Mutational analysis of a minibinder designed against Cas2

The target was the CRISPR-associated endoribonuclease Cas2 from Chloroflexota.

Target sequence: MNRVIVTYDITDDKARKKISDCCLDYGLDRHQFSVFSGLLKPIHLRALAKALEPLTETGQVLIIQIAADDWEKRIEIGARP

Starting binder sequence: SSDDILVDILNLVHKMLSGVPSEIKFRAMDELAPIVESFSEKEQKKVKKKLRSQAEKVKGLSPEERARIFYAILRELRKMKRRRQ

Predicted complex (target, then binder):
């Protein structure tokens, strides 16, 4: 299992809400308004990605897989939302 | 492909179990996957069609009722696998 980061830039408000709800339903944690992260098995990541595809008409979703060691080295600056 | 059908089925299960804790949803998806993989592609398409219909029918039901309905379906699919052996 690797950590995934989901980030999106979606103009349509309804689609943006659906993306955030979907991320929460997949057990991801919100890190910023349009940034989620969590641990997913490969097959569940593929299911999430496919569920998000129809919501991208007014923008893009980026999903990055990060090794645990690299995630632990992350730097967070500023207050958390 | 059959991998695409499995992913579609798993998405329908996740949708059907909306509001159920994510750990339980992942367990449900993991329980279903090997059963579906044992079926022919024709049978997998039938399962996908049934789950699409059920995901619509469970809208408005509680997470507990959704889980109960899903596990009844899983039980039937396990019976179906057994009869084909």
């Amino acid at each position: 299992m690797n950590r995934v980061i989901v980030t999106y830039d979606i103009t349509d408000d309804k689609a943006r809400k659906k993306i955030s709800d979907c991320c929460l339903d997949y057990g991801l944690d919100r890190h910023q308004f349009s940034v989620f992260s969590g641990l997913l098995k490969p097959i569940h990541l593929r299911a999430l990605a496919k569920a998000l595809e129809p919501l991208t008409e007014t923008g893009q979703v980026l999903i990055i897989q990060i090794a645990a060691d690299d995630w632990e080295k992350r730097i967070e600056i500023g207050a958390r939302p | 492909s059959s991998d695409d059908i499995l992913v579609d089925i798993l998405n329908l299960v996740h949708k059907m179990l909306s509001g159920v804790p994510s750990e339980i949803k992942f367990r449900a998806m993991d329980e279903l996957a090997p059963i579906v993989e044992s079926f022919s592609e024709k049978e997998q398409k039938k399962v996908k069609k049934k789950l699409r219909s059920q995901a619509e029918k469970v809208k408005g039901l509680s997470p507990e009722e959704r889980a109960r309905i899903f596990y009844a379906i899983l039980r039937e699919l396990r019976k179906m696998k057994r009869r084909r052996q």

All structures and effects on binding described here were computed, and are plausible estimates rather than measurements.

1. The first mutant carried Glu23Ala+Phe26Leu in helix 2. Glu23 had no stable target contact, whereas Phe26 rested against target Tyr26, Leu40 and His44. Predicted association was favored over the starting design, and this mutant became the parent sequence. Ala23 stayed clear of the target, and Leu26 retained Tyr26 and His44. Binder Ser22 now met target Asp25, although binder Lys25 lost its hydrogen bond to that residue's backbone. The smaller leucine may have fitted better, but neither mutation was tested alone.

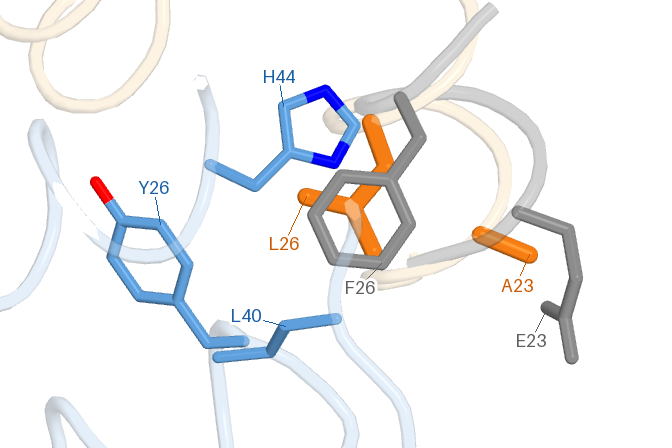
Glu23Ala+Phe26Leu with target Tyr26, Leu40 and His44, showing old side chains in gray, new ones in orange and target residues in blue. In every panel, a dashed line is a polar contact in that particular model; only those that persist from model to model count as bonds in the text.

2. Val7Ala shortened a helix 1 side chain that touched target Arg46 and Lys50. With it introduced, binding was predicted to stay about the same, and the parent sequence was kept. Ala7 reached only Arg46, while binder Ser22 gained a hydrogen bond to the backbone of target Asp25. Valine's full bulk appeared dispensable here.

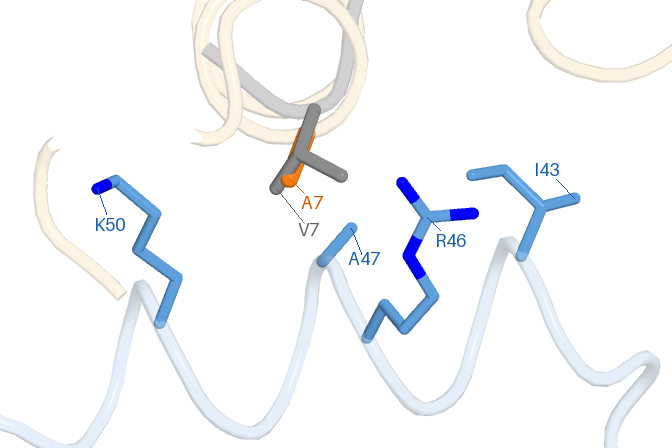
Val7Ala with target Ile43, Arg46, Ala47 and Lys50.

3. Asp8Trp replaced the helix 1 residue that formed a salt bridge with target Lys50. The modelled binder became neither tighter nor weaker, and the mutation was set aside. Trp8 lay against the same lysine, so nonpolar contact may have compensated for the lost charge pair.

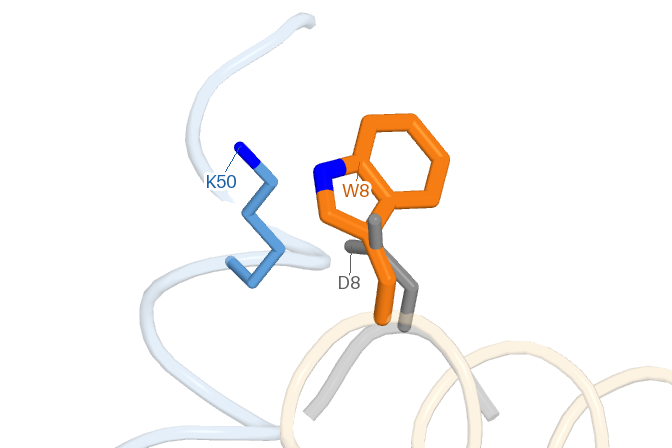
Asp8Trp beside target Lys50.

4. Asn11Gln+Lys25Asn altered helices 1 and 2. Asn11 had hydrogen bonded to target Tyr26 and the Ala47 backbone, and Lys25 had formed a salt bridge with target Asp25. The pair had a neutral predicted influence on binding and was not retained. Gln11 leaned on target Lys50 and Ala51, and Asn25 only grazed Asp25. New hydrogen bonds to that aspartate, from binder His14 and the Gly19 backbone, possibly offset the losses.

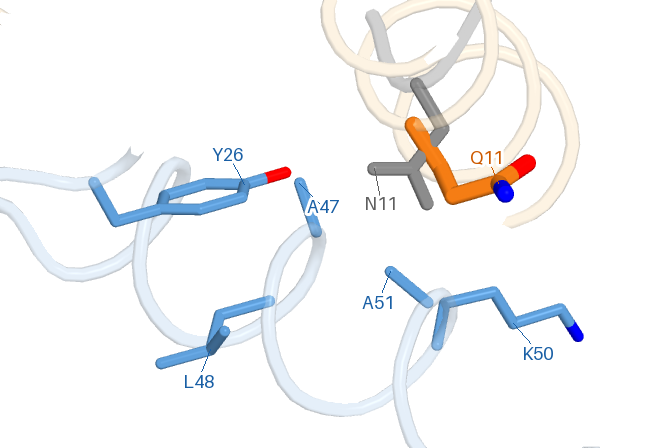
Asn11Gln with target Tyr26, Ala47, Lys50 and Ala51.

5. Leu6Tyr enlarged a helix 1 residue in contact with target Ile43. The model indicated a weaker interface, so leucine stayed. Tyr6 still met Ile43, but neighboring contacts shifted: binder Val7 and Leu10 gained target Ala47, while binder His14 and Leu26 lost target Tyr26 and His44, respectively. The ring may have nudged the helices into a poorer fit.

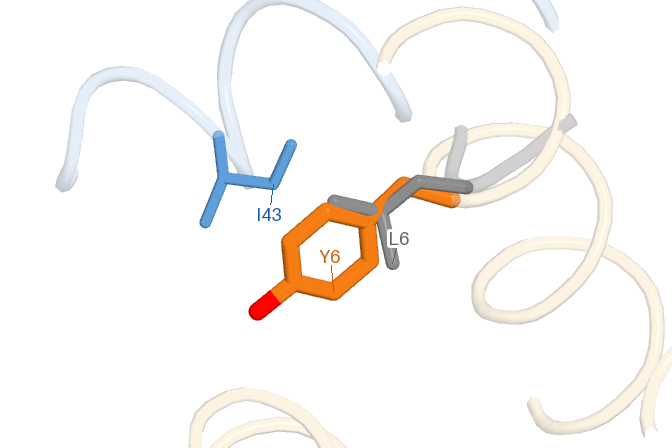
Leu6Tyr beside target Ile43.

6. Leu26Val+Met29Ile changed two helix 2 residues that touched target His44, with Leu26 also reaching target Tyr26. Computed association was disfavored relative to the parent sequence, which was kept. Val26 scarcely reached either partner, Ile29 held on to His44, and binder His14 lost its packing against target Asp25. Short, β-branched side chains may have suited this helix poorly, though their separate effects were unresolved.

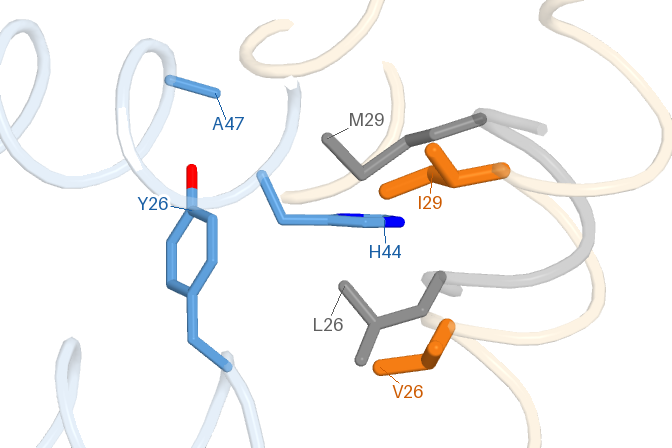
Leu26Val+Met29Ile with target Tyr26, His44 and Ala47.

7. His14Asn+Asp30Glu replaced a helix 1 histidine that engaged target Asp25 and Tyr26, and a helix 2 aspartate with polar bonds to target Lys41 and His44. Binding was expected to remain about the same, and neither mutation was adopted. Asn14 hydrogen bonded to Asp25, while Glu30 merely brushed His44. Gains elsewhere, including a salt bridge from binder Asp4 to target Arg46, may have balanced the losses.

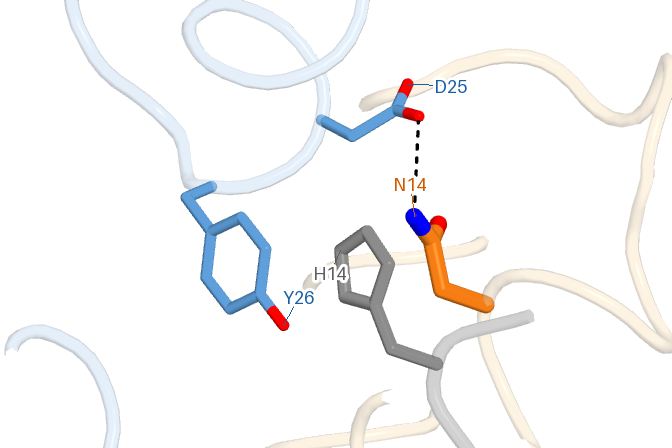
His14Asn with target Asp25 and Tyr26.

8. Asp3Glu+Leu26Glu changed a loop residue lying against target Arg46 and the leucine touching target Tyr26 and His44. The mutant was predicted to be a far weaker binder and was discarded. It could not be placed reliably on the target, leaving its contacts unknown. A carboxylate at binder position 26 might have been repelled by target Asp25, but Asp3Glu could also have contributed.

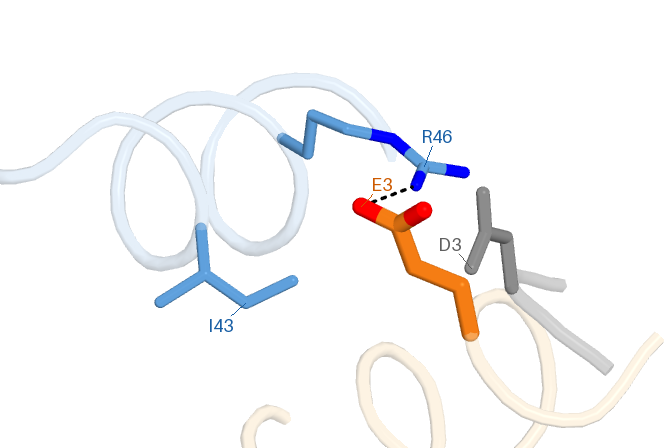
Asp3Glu with target Ile43 and Arg46.

9. Asp3Ser+Leu10Arg altered the same loop residue, next to target Arg46, and a helix 1 leucine touching target Ile43. Together they strongly disfavored predicted binding and were dropped. No dependable bound arrangement emerged. Forcing a charge against nonpolar Ile43 was a plausible cause, although Leu10Arg was not examined alone.

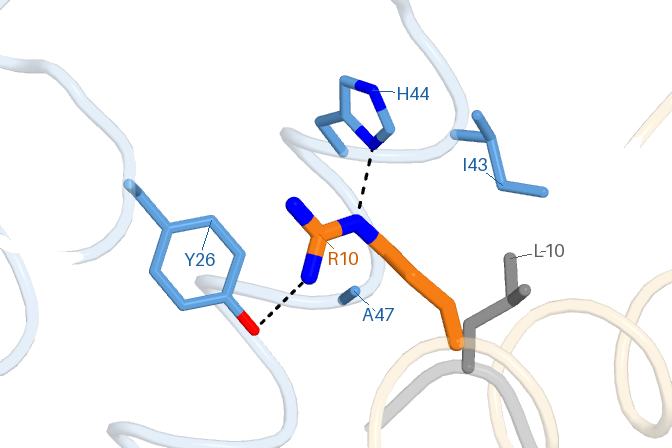
Leu10Arg with target Tyr26, Ile43, His44 and Ala47.

10. Val7Lys placed lysine where valine had contacted target Arg46 and Lys50. According to the model, the interface was greatly weakened, and valine was retained. The binder's placement became uncertain. Since alanine had been tolerated, the likelier cause was added length and positive charge beside basic target residues, rather than the loss of valine.

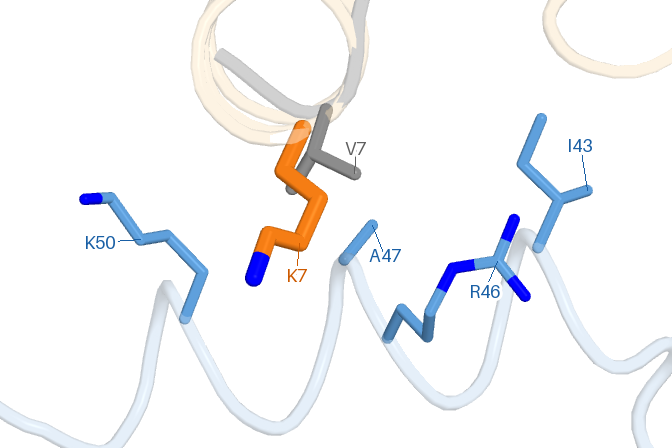
Val7Lys with target Ile43, Arg46, Ala47 and Lys50.

11. Asp4Ser removed a charge from a loop residue in marginal contact with target Arg46 and Lys50. Predicted association was on par with the parent sequence, which remained in place. Ser4 was just as peripheral, suggesting that the position contributed little in this background.

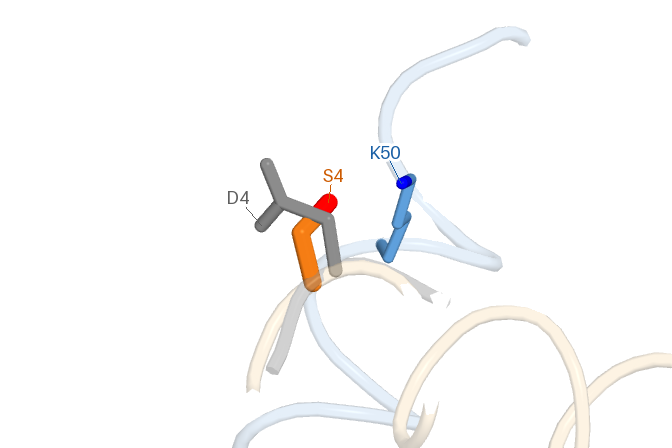
Asp4Ser near target Lys50.

12. Met29Ile+Lys48Leu changed the methionine touching target His44 and a helix 3 lysine with no lasting target contact. With both introduced, binding was predicted to weaken, and they were rejected. Ile29 kept His44 and Leu48 stayed off the interface, but binder His14 and Ser22 no longer rested against target Asp25. The resemblance to mutant 6 cast suspicion on Met29Ile without isolating it.

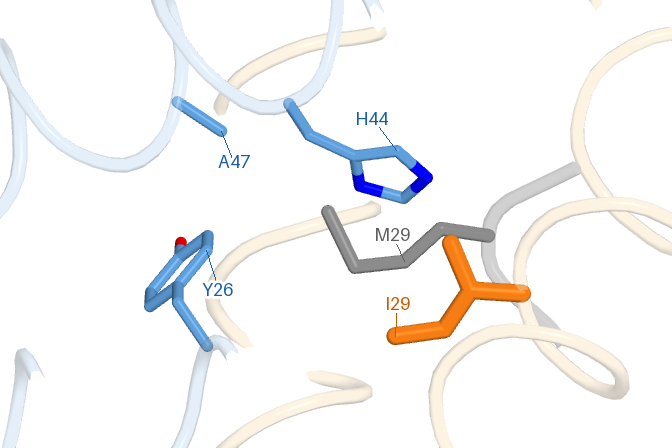
Met29Ile with target Tyr26, His44 and Ala47.

13. Val7Ala+Leu26Ile replaced the valine beside target Arg46 and Lys50 and the leucine beside target Tyr26 and His44. Modelled binding became neither tighter nor weaker, so the parent sequence stood. Ala7 kept both partners, whereas Ile26 kept only Tyr26. Compensation may have come from binder Asp4 pairing with target Arg46, and from binder His14 and Ser22 hydrogen bonding to target Asp25.

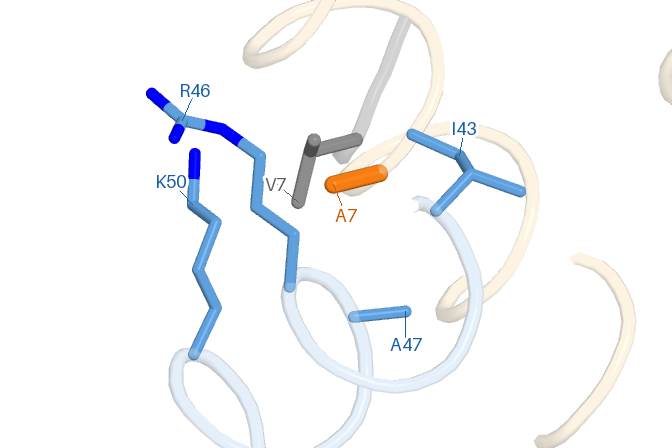
Val7Ala among target Ile43, Arg46, Ala47 and Lys50.

14. Leu26Ser put a small polar residue in helix 2 where leucine had touched target Tyr26 and His44. It strongly favored predicted binding, and this mutant became the parent sequence. The Ser26 backbone hydrogen bonded to the backbone of target Asp25. In the binder, Asp4 gained a salt bridge to target Arg46 and Val7 gained target Ile43 and Ala47, while Asn11 lost Ala47. Because the new hydrogen bond did not use the hydroxyl, serine probably helped by permitting a closer approach. Size alone might not have sufficed, since valine had fared poorly here, albeit alongside Met29Ile.

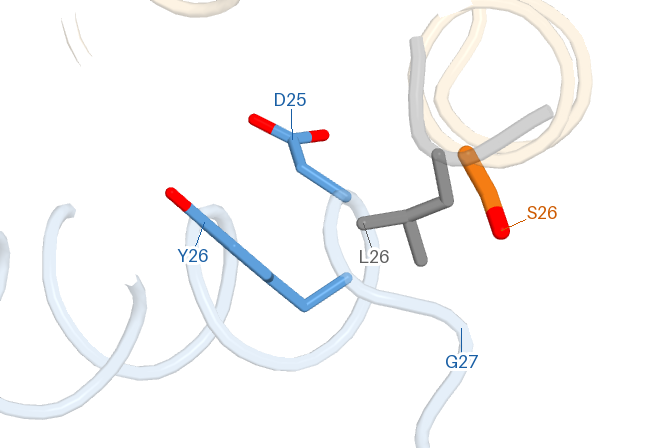
Leu26Ser with target Asp25, Tyr26 and Gly27, the previous binder superimposed on the new pose.

15. Leu10Glu replaced a leucine that now sat against target Ile43, His44 and Ala47. Computed association was heavily disfavored relative to the new parent sequence, and leucine was kept. The complex was too uncertain for contacts to be assigned. Together with the arginine in mutant 9, this suggested that the largely nonpolar patch accepted neither charge.

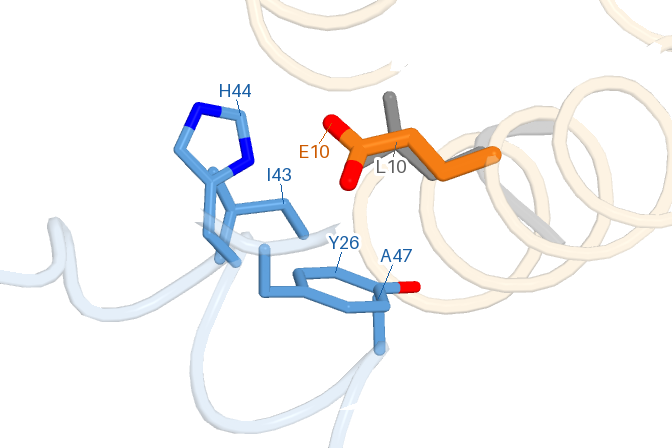
Leu10Glu with target Tyr26, Ile43, His44 and Ala47.

16. Ala33Gln lengthened a helix 2 residue that only skimmed target His44. Binding was predicted to weaken sharply, and the mutation was not carried forward. Gln33 nevertheless hydrogen bonded to target Lys41 and touched Ile43. These added contacts did not explain the outcome.

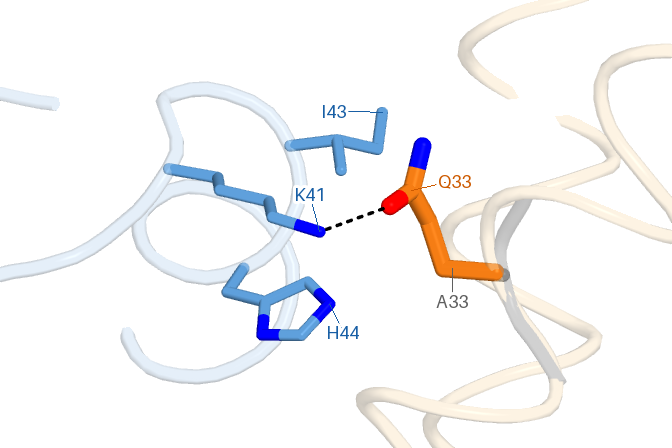
Ala33Gln with target Lys41, Ile43 and His44.

17. Leu6Trp+Leu10Met exchanged both helix 1 leucines adjoining target Ile43, of which Leu10 also met His44 and Ala47. The modelled binder became far weaker and was discarded. No trustworthy pose was obtained. As both replacements were hydrophobic, shape presumably mattered too, though the effect could not be assigned to either.

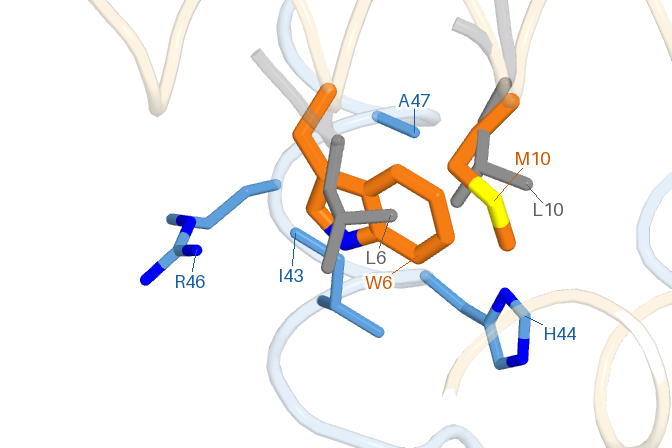
Leu6Trp+Leu10Met with target Ile43, His44, Arg46 and Ala47.

18. Met29Arg introduced a charge where methionine now lay against target Tyr26. It strongly disfavored computed binding, so methionine remained. Arg29 touched target Tyr26 and hydrogen bonded to His44 and the Asp25 backbone, and binder Asn11 regained target Ala47. However, binder Ser26 lost its backbone bond to Asp25, suggesting that arginine disrupted the close approach of helix 2.

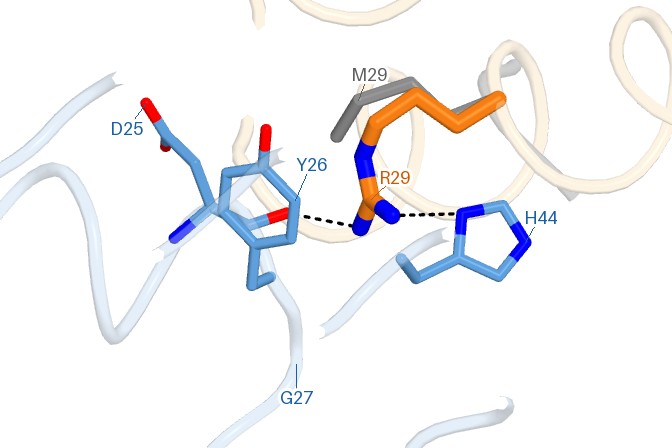
Met29Arg with target Asp25, Tyr26, Gly27 and His44.

19. Leu6Tyr recurred in the Ser26 background, where Leu6 still touched target Ile43. The model indicated a much weaker interface, and the parent sequence was retained. Tyr6 contacted Ile43, but binder Leu10 no longer did. As in mutant 5, the ring appeared to keep its own contact at the expense of others.

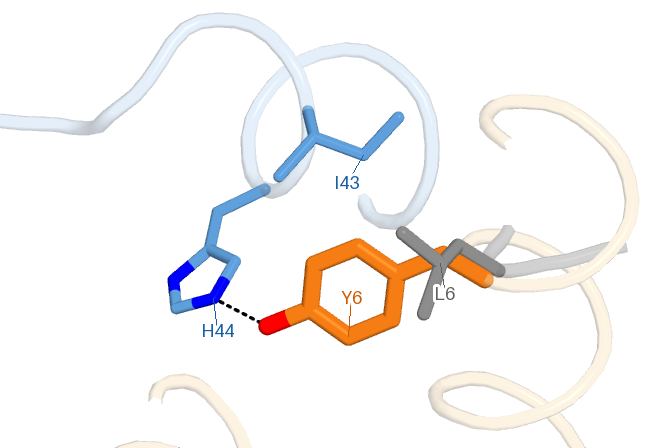
Leu6Tyr with target Ile43 and His44.

The best design overall was mutant 14, which carried Glu23Ala+Phe26Ser relative to the starting binder and was predicted to bind far better.

Final binder sequence: SSDDILVDILNLVHKMLSGVPSAIKSRAMDELAPIVESFSEKEQKKVKKKLRSQAEKVKGLSPEERARIFYAILRELRKMKRRRQ

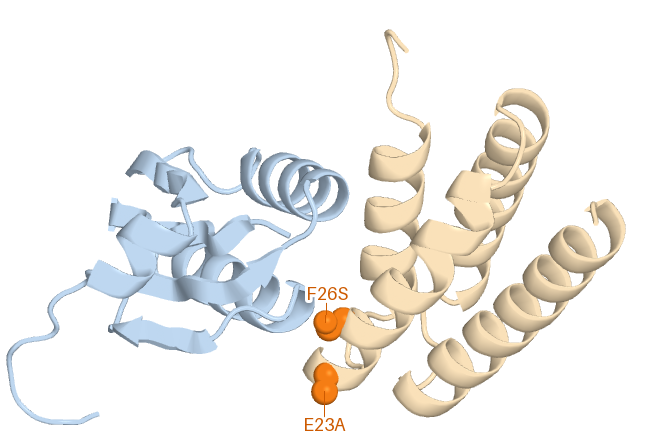
The final complex, with the target in pale blue, the binder in pale orange and the Glu23Ala+Phe26Ser side chains as orange spheres.

The predictions favored a binder with aliphatic residues on helix 1, namely Leu6, Val7 and Leu10, covering the target surface around Ile43 and Ala47. They also favored a small, uncharged serine at binder position 26, with its backbone bonded to that of target Asp25. Binder His14, Ser22 and Lys25 supplied polar partners for the same aspartate, while binder Asn11 and Met29 engaged target Tyr26. Acidic binder residues Asp4 and Asp8 paired with target Arg46 and Lys50, although each had been replaceable in the Leu26 background.

The predictions argued against lysine at binder position 7, charge at 10, an aromatic ring at 6, arginine at 29 and glutamine in place of Ala33. Glutamate at 26 and isoleucine at 29 were also suspect, but appeared only in double mutants. Overall, predicted binding seemed to depend more on a close fit of compact side chains than on the extra contacts made by longer ones.